Interviewer: The target is the BRCT domain of DNA ligase from Thermus thermophilus: KGGEALKGLTFVITGELSRPREEVKALLRRLGAKVTDSVSRKTSYLVVGENPGSKLEKARALGVPTLTEEELYRLLEARTGKKAEELV

The starting antibody Fv is: VH: QVQLQQSGPRLVRPSQTLSLTCAISGDSIFADFIFWSWIRQSPSRGLEWLGRTFYDGGFLNDYAVSVKSRITVNPDTSRNQFTLQLNSVTPEDTALYYCARIDAKSYGNGGVFDYWGQGTLVTVSS VL: QSALTQPASVSGSPGQSITISCTGTSSGVGVFLSLSWYQQHPDKAPKVLLYEVSKRASGVSSRFSGSKSGNTASLTISGLQAEDQADYHCSSRVGGPYYVFGGGTKLTVL

Predicted structure:
Amino acid sequence: KGGEALKGLTFVITGELSRPREEVKALLRRLGAKVTDSVSRKTSYLVVGENPGSKLEKARALGVPTLTEEELYRLLEARTGKKAEELV
Amino acid sequence: QVQLQQSGPRLVRPSQTLSLTCAISGDSIFADFIFWSWIRQSPSRGLEWLGRTFYDGGFLNDYAVSVKSRITVNPDTSRNQFTLQLNSVTPEDTALYYCARIDAKSYGNGGVFDYWGQGTLVTVSS
Amino acid sequence: QSALTQPASVSGSPGQSITISCTGTSSGVGVFLSLSWYQQHPDKAPKVLLYEVSKRASGVSSRFSGSKSGNTASLTISGLQAEDQADYHCSSRVGGPYYVFGGGTKLTVL
């Protein structure tokens, strides 16, 4: 079920992505994820774009894994069975 | 050199609390980017992470979902050690218990279990 | 149910290369980012071999290498030696602050 593909996962985005950040956040939420503005120990993944700020260092301090934008889309494709272009 | 020394009883009766202690030498329980954890191992379940405690302005804990209702991991800063308490044990809790350090400073994202205690085989039996 | 699946056993002869797989079932990208490998001899605690899929921990022989393809990470041991006979575990951080281990693989050196 596409609408729950990311249920239970929490994402934070840092830096500039190739797509507008708000579109990516909306996509993640539509697939059942939480998207928050701060990295915490409960954060599942930090999505890292260009020029990341202090969130990257916080993620490292808490052991939060990072994803590039491309890796995010590979995750979404694996979980939904759809190409990222179809999901936007 | 970091060493983790475990202590605690090897036989626990069903419904009682399993308690183990891990003493840290060569590092501090306050160390940055370091997480102090408990893992257990059994033939049927393999290795199973149970929980961690760590310092980030205060001590925080995270526990595996499977044991969350029964587990407590407590730091003891004055003795530079941390304990495992697992309540209401059953024979399914029989396992070899390890404490281990997770090092996210040297090993990047997520960290690795780089130093382990010697292991304590705990049998839960009447 | 484990999020990481390993074969129960593999075997090889001295001097050969062998590969042990670790396949993610619910967090494929998590396998890529934080996947590590541990060697465990009988009656000993595990010892880390690789981290972040392919990086060797300090003091680990270059005979141990790691790779990934899709949802599968692989540990390759080249120039197999008798002392490589041990259990091998993969591990990854998944879904927040949680760590999981694969079921383990027993390597027999024939």

Where do they meet?

Designer: Every structure and outcome here is a computer prediction, not a measurement. Binder residues carry H: or L: and are numbered sequentially along each chain; target residues have no prefix. The heavy chain covers a helix bearing Lys58, Arg60, Ala61 and Leu62, and reaches loop residues Arg41 and Thr66. The light chain lies over Tyr45, Pro65 and Leu67. Each trial edits the best design so far, the template.

Interviewer: The first trial puts phenylalanine in place of L:Gly95, which grazes Leu9 and Ser44. What happens?

Designer: Predicted affinity is lower, so the template stays. The model cannot place the binder reliably; perhaps this part of CDR-L3 lacks room for an aromatic ring.

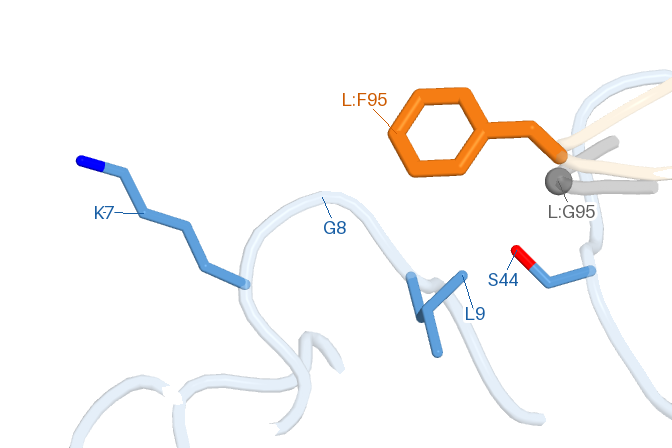
Phenylalanine in place of L:Gly95 near Leu9 and Ser44, with the old residue gray, the new orange and the target blue. Each close-up shows one of several predicted models, with close polar atoms joined by dashes; the text goes by what most predictions agree on, which may be fewer bonds.

Interviewer: And tyrosine in place of H:Phe33, which rests on Arg60 and Ala61?

Designer: A slight predicted gain, and the edit is kept. This CDR-H1 ring retains its contacts and adds packing and a hydrogen bond with Glu57. The hydroxyl probably suits the helix's polar edge.

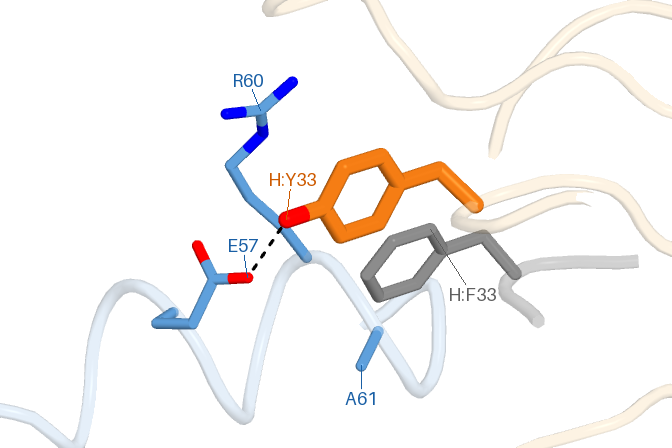
Tyrosine in place of H:Phe33, with Glu57, Arg60 and Ala61.

Interviewer: Next come tryptophan in place of H:Phe54, tyrosine in place of H:Asn109 and aspartate in place of L:Gly96. The phenylalanine touches Arg41 and Leu62, the asparagine hydrogen-bonds to Thr66, and the glycine skims Arg41 through Ser44.

Designer: This variant is predicted to bind far worse and is dropped. No dependable binding arrangement emerges. Every edit adds bulk, so crowding is plausible, but none can be singled out.

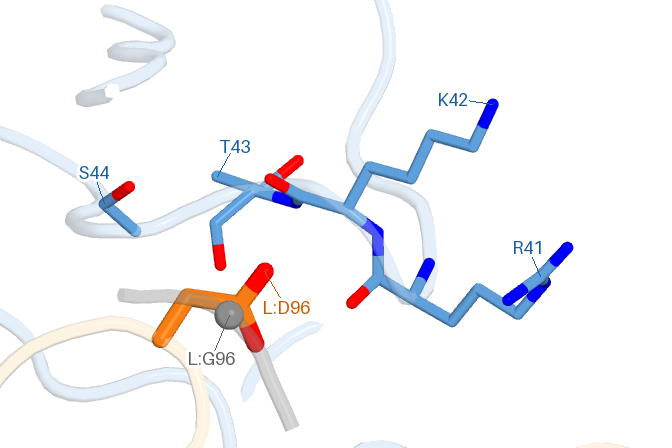
Aspartate in place of L:Gly96, beside Arg41 through Ser44.

Interviewer: What about isoleucine in place of L:Val29, which brushes Tyr45 and Arg79, with phenylalanine in place of L:Leu33, which lies against Leu67?

Designer: Predicted affinity increases, and both CDR-L1 edits join the template. The phenylalanine spans Tyr45, Leu67 and Glu71, while the isoleucine makes no lasting contact. CDR-L3 gains backbone hydrogen bonds to Ser44 and Tyr45 but loses contacts with Lys42. The broader ring may cover this patch better, though the edits aren't separated.

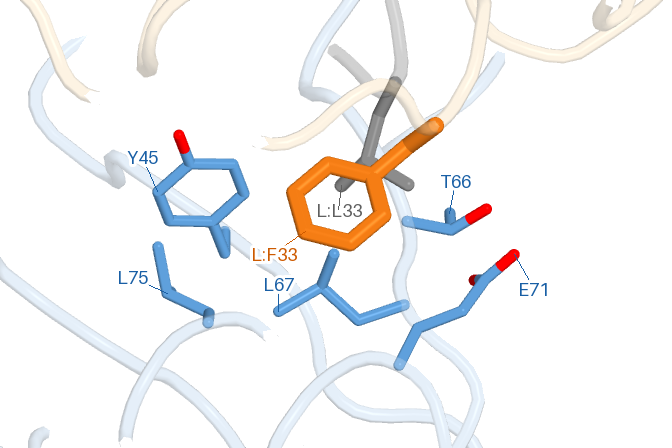
Phenylalanine in place of L:Leu33, with Tyr45, Leu67 and Glu71.

Interviewer: Now threonine in place of H:Asp32, leucine in place of H:Phe54, tyrosine in place of H:Asp56 and aspartate in place of L:Gly28. H:Phe54 touches Leu62, H:Asp56 forms a salt bridge with Lys58, and the others have no stable partner.

Designer: Predicted affinity is about unchanged, so nothing carries forward. The tyrosine lies along Lys58, Ala61 and Leu62, while the leucine hardly reaches the helix. Packing gained at one position may offset packing lost at the other.

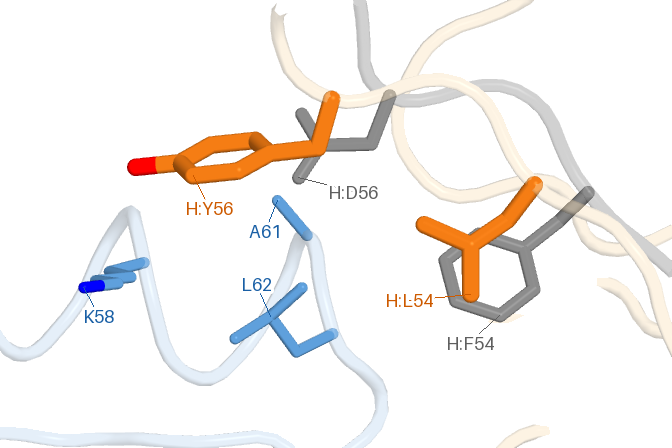
Tyrosine in place of H:Asp56 and leucine in place of H:Phe54, with Lys58, Ala61 and Leu62.

Interviewer: How does tryptophan fare in place of H:Leu60, which leans on Arg41?

Designer: It brings a large predicted loss, and leucine stays. Tryptophan only grazes Arg41, and despite new contacts elsewhere, H:Tyr33 and H:Phe35 both lose Ala61. Its bulk probably disturbs how the heavy chain sits on the helix.

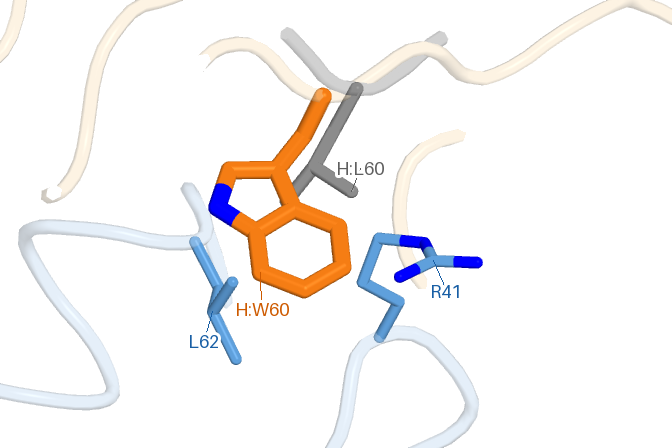
Tryptophan in place of H:Leu60, with Arg41 and Leu62.

Interviewer: And methionine in place of H:Phe54, which sits against Leu62?

Designer: That design is less likely to bind, by the model, and is set aside. Methionine still reaches Leu62, but the binder shifts and H:Phe35 loses Ala61. A rigid phenyl ring may brace this spot better than a flexible chain.

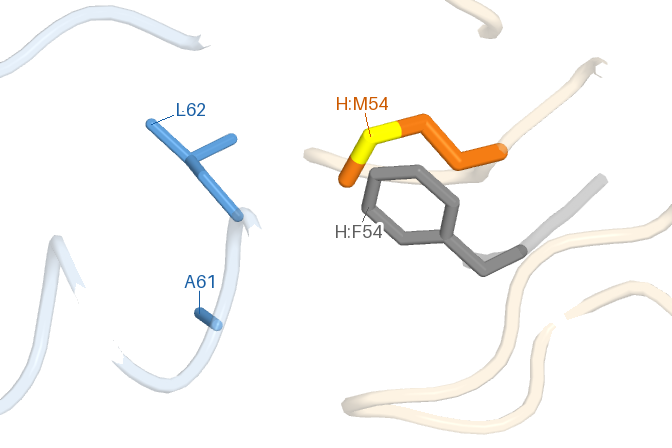
Methionine in place of H:Phe54, with Ala61 and Leu62.

Interviewer: Threonine in place of H:Asp32 and tyrosine in place of H:Asp56 return, with glutamate in place of H:Gly57 and proline in place of L:Gly95. Of the old residues, only H:Asp56, paired with Lys58, and L:Gly95, whose backbone bonds to Tyr45, engage the target steadily.

Designer: Predicted affinity is higher, and all four are kept. Tyrosine again covers Lys58, Ala61 and Leu62, and proline nestles against Leu9, Ser44 and Tyr45. Threonine and glutamate find no regular partner. Added packing, this time with H:Phe54 intact, may outweigh the lost polar bonds, but the credit belongs to the group.

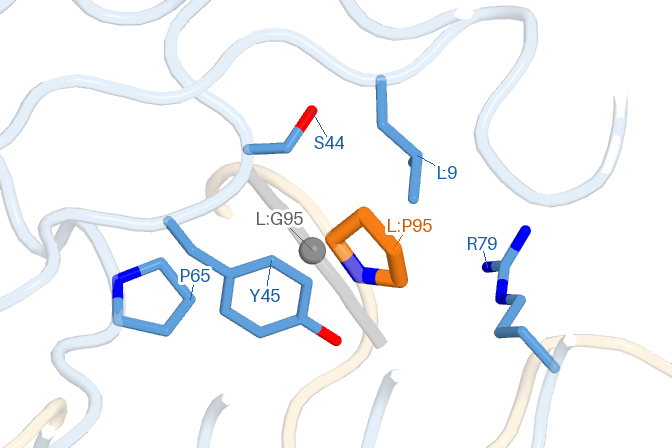
Proline in place of L:Gly95, with Leu9, Ser44 and Tyr45.

Interviewer: What of leucine in place of L:Arg93, which hydrogen-bonds to the Gly63 backbone and touches Pro65?

Designer: It is predicted to bind better and becomes the template. Leucine keeps only the Pro65 contact, so the contacts don't explain the gain. Possibly it avoids the cost of burying a charge beside a nonpolar ring.

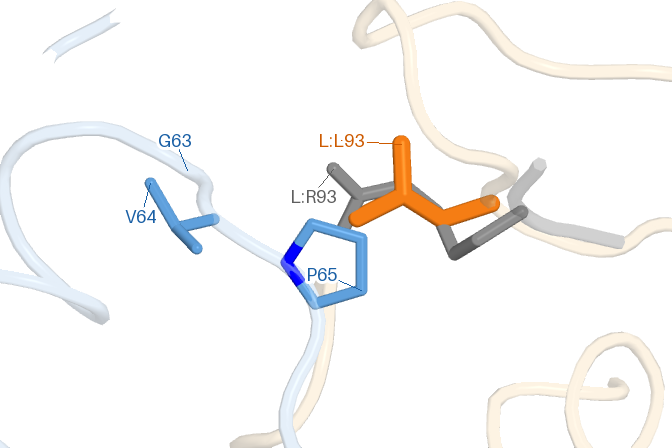
Leucine in place of L:Arg93, with Gly63, Val64 and Pro65.

Interviewer: Then tyrosine in place of L:Phe33, currently against Leu67 and Glu71?

Designer: The prediction hardly moves, and phenylalanine stays. Tyrosine touches Glu71 and bonds to it through its own backbone, but loses Leu67, which looks like an even trade.

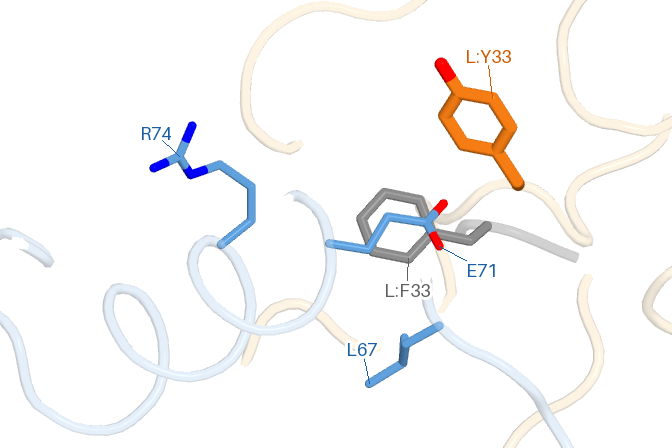
Tyrosine in place of L:Phe33, with Leu67, Glu71 and Arg74.

Interviewer: Consider arginine in place of H:Asn109, valine in place of both L:Ile29 and L:Leu93, and leucine in place of L:Tyr99. The asparagine bonds to Thr66 and L:Leu93 meets Pro65; the others have no consistent contact.

Designer: Predicted binding is much the same, so the template holds. Arginine exchanges the Thr66 bonds for a salt bridge with Glu71. L:Val29 reaches Ala78, L:Val93 scarcely meets Pro65, and L:Leu99 stays unengaged. Gains and losses may cancel.

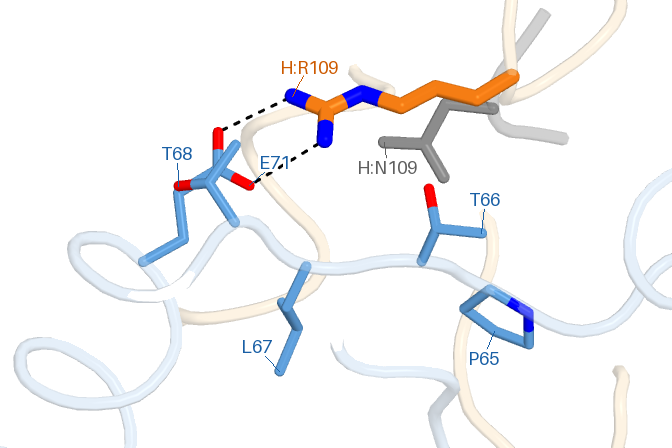
Arginine in place of H:Asn109, with Thr66 and Glu71.

Interviewer: Another trial has isoleucine in place of H:Arg52, valine in place of L:Ile29 and tryptophan in place of L:Val94. The arginine bonds to the Leu62 backbone, L:Ile29 has no firm contact, and L:Val94 brushes Pro65.

Designer: Predicted affinity increases slightly, and all three carry forward. Tryptophan only skims Pro65 and the other two hold no contact, while L:Phe33 picks up Leu75. The cause is unclear and may be indirect.

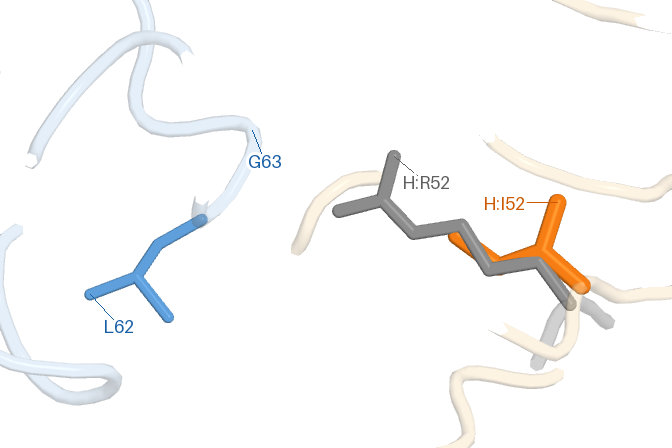
Isoleucine in place of H:Arg52, with Leu62 and Gly63.

Interviewer: What about phenylalanine in place of H:Asn109, with tyrosine in place of both L:Pro95 and L:Pro97? The asparagine bonds to Thr66, L:Pro95 rests on Ser44 and Tyr45, and L:Pro97 grazes Leu62 and Gly63.

Designer: The predicted loss is large, and the template stands. Phenylalanine touches Leu56, Arg60 and Thr66 without the hydrogen bonds. L:Tyr95 loses the snug fit, L:Tyr97 presses on Arg41, Leu62 and Gly63, and the salt bridge from H:Asp62 to Arg41 disappears. Together, the rings may displace interactions worth more than those they add.

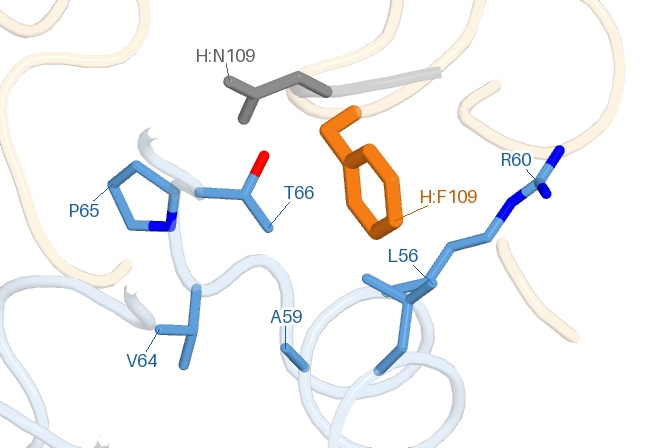
Phenylalanine in place of H:Asn109, with Leu56, Arg60 and Thr66.

Interviewer: Now asparagine in place of H:Tyr33, histidine in place of both H:Asn61 and L:Phe33, and glutamine in place of L:Pro95. The tyrosine meets Glu57, Arg60 and Ala61; the H:Asn61 backbone bonds to Arg41; the phenylalanine covers Leu67, Glu71, Arg74 and Leu75; and the proline touches Ser44 and Tyr45.

Designer: Predicted affinity decreases, so none is kept. H:Asn33 retains only Arg60, while H:His61 preserves the backbone bond. L:His33 hydrogen-bonds to Thr66 and Glu71 but loses Arg74 and Leu75, and L:Gln95 bonds to Tyr45 and Arg79. The new polar bonds apparently fail to repay the lost packing.

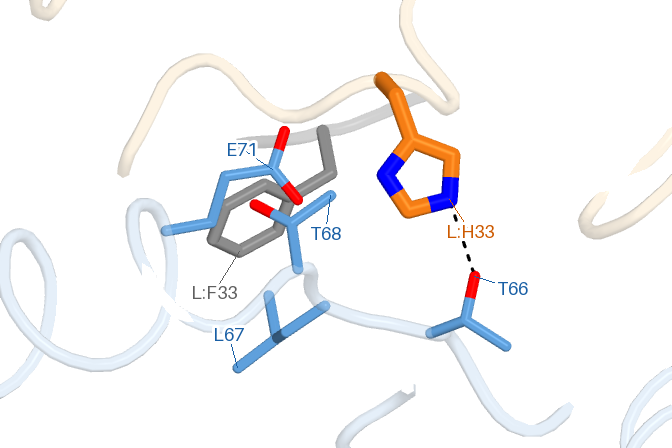
Histidine in place of L:Phe33 near Thr66, Leu67 and Glu71, with the old binder overlaid on the new pose.

Interviewer: Which design comes out best overall?

Designer: The template from the twelfth trial, predicted to bind far better than the start: VH: QVQLQQSGPRLVRPSQTLSLTCAISGDSIFATYIFWSWIRQSPSRGLEWLGITFYYEGFLNDYAVSVKSRITVNPDTSRNQFTLQLNSVTPEDTALYYCARIDAKSYGNGGVFDYWGQGTLVTVSS VL: QSALTQPASVSGSPGQSITISCTGTSSGVGVFFSLSWYQQHPDKAPKVLLYEVSKRASGVSSRFSGSKSGNTASLTISGLQAEDQADYHCSSLWPGPYYVFGGGTKLTVL

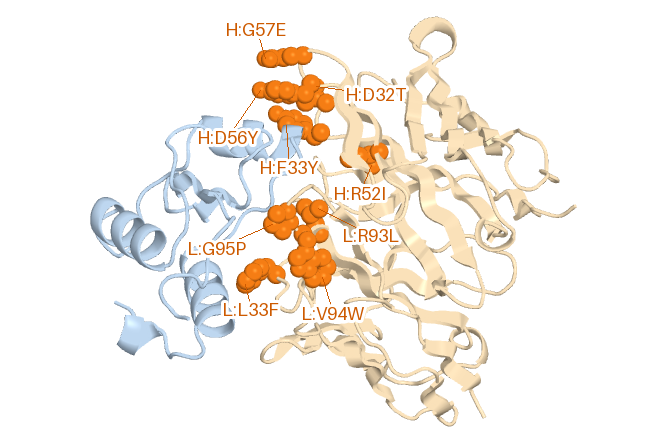
The final complex, with the target pale blue, the binder pale orange and side chains that differ from the start as orange spheres.

Interviewer: So what does this target want from a binder?

Designer: The predictions favor aromatic cover on the helix around Ala61 and Leu62: H:Tyr33, which also bonds to Glu57, alongside H:Phe35, H:Phe54 and H:Tyr56. On the light chain they favor nonpolar shapes, with L:Phe33 over Leu67 and Leu75, L:Leu93 rather than arginine at Pro65, and compact L:Pro95 against Tyr45. Support for H:Tyr56, L:Phe33 and L:Pro95 comes from grouped edits.

The best design also keeps polar anchors, H:Asn109 at Thr66 and H:Asp62 at Arg41, with modestly sized H:Leu60 alongside. The predictions argue against tryptophan in place of H:Leu60, methionine in place of H:Phe54 and an aromatic ring where L:Pro95 sits. Less certainly, they disfavor an aromatic replacement for H:Asn109, and trading well-seated rings for smaller polar side chains.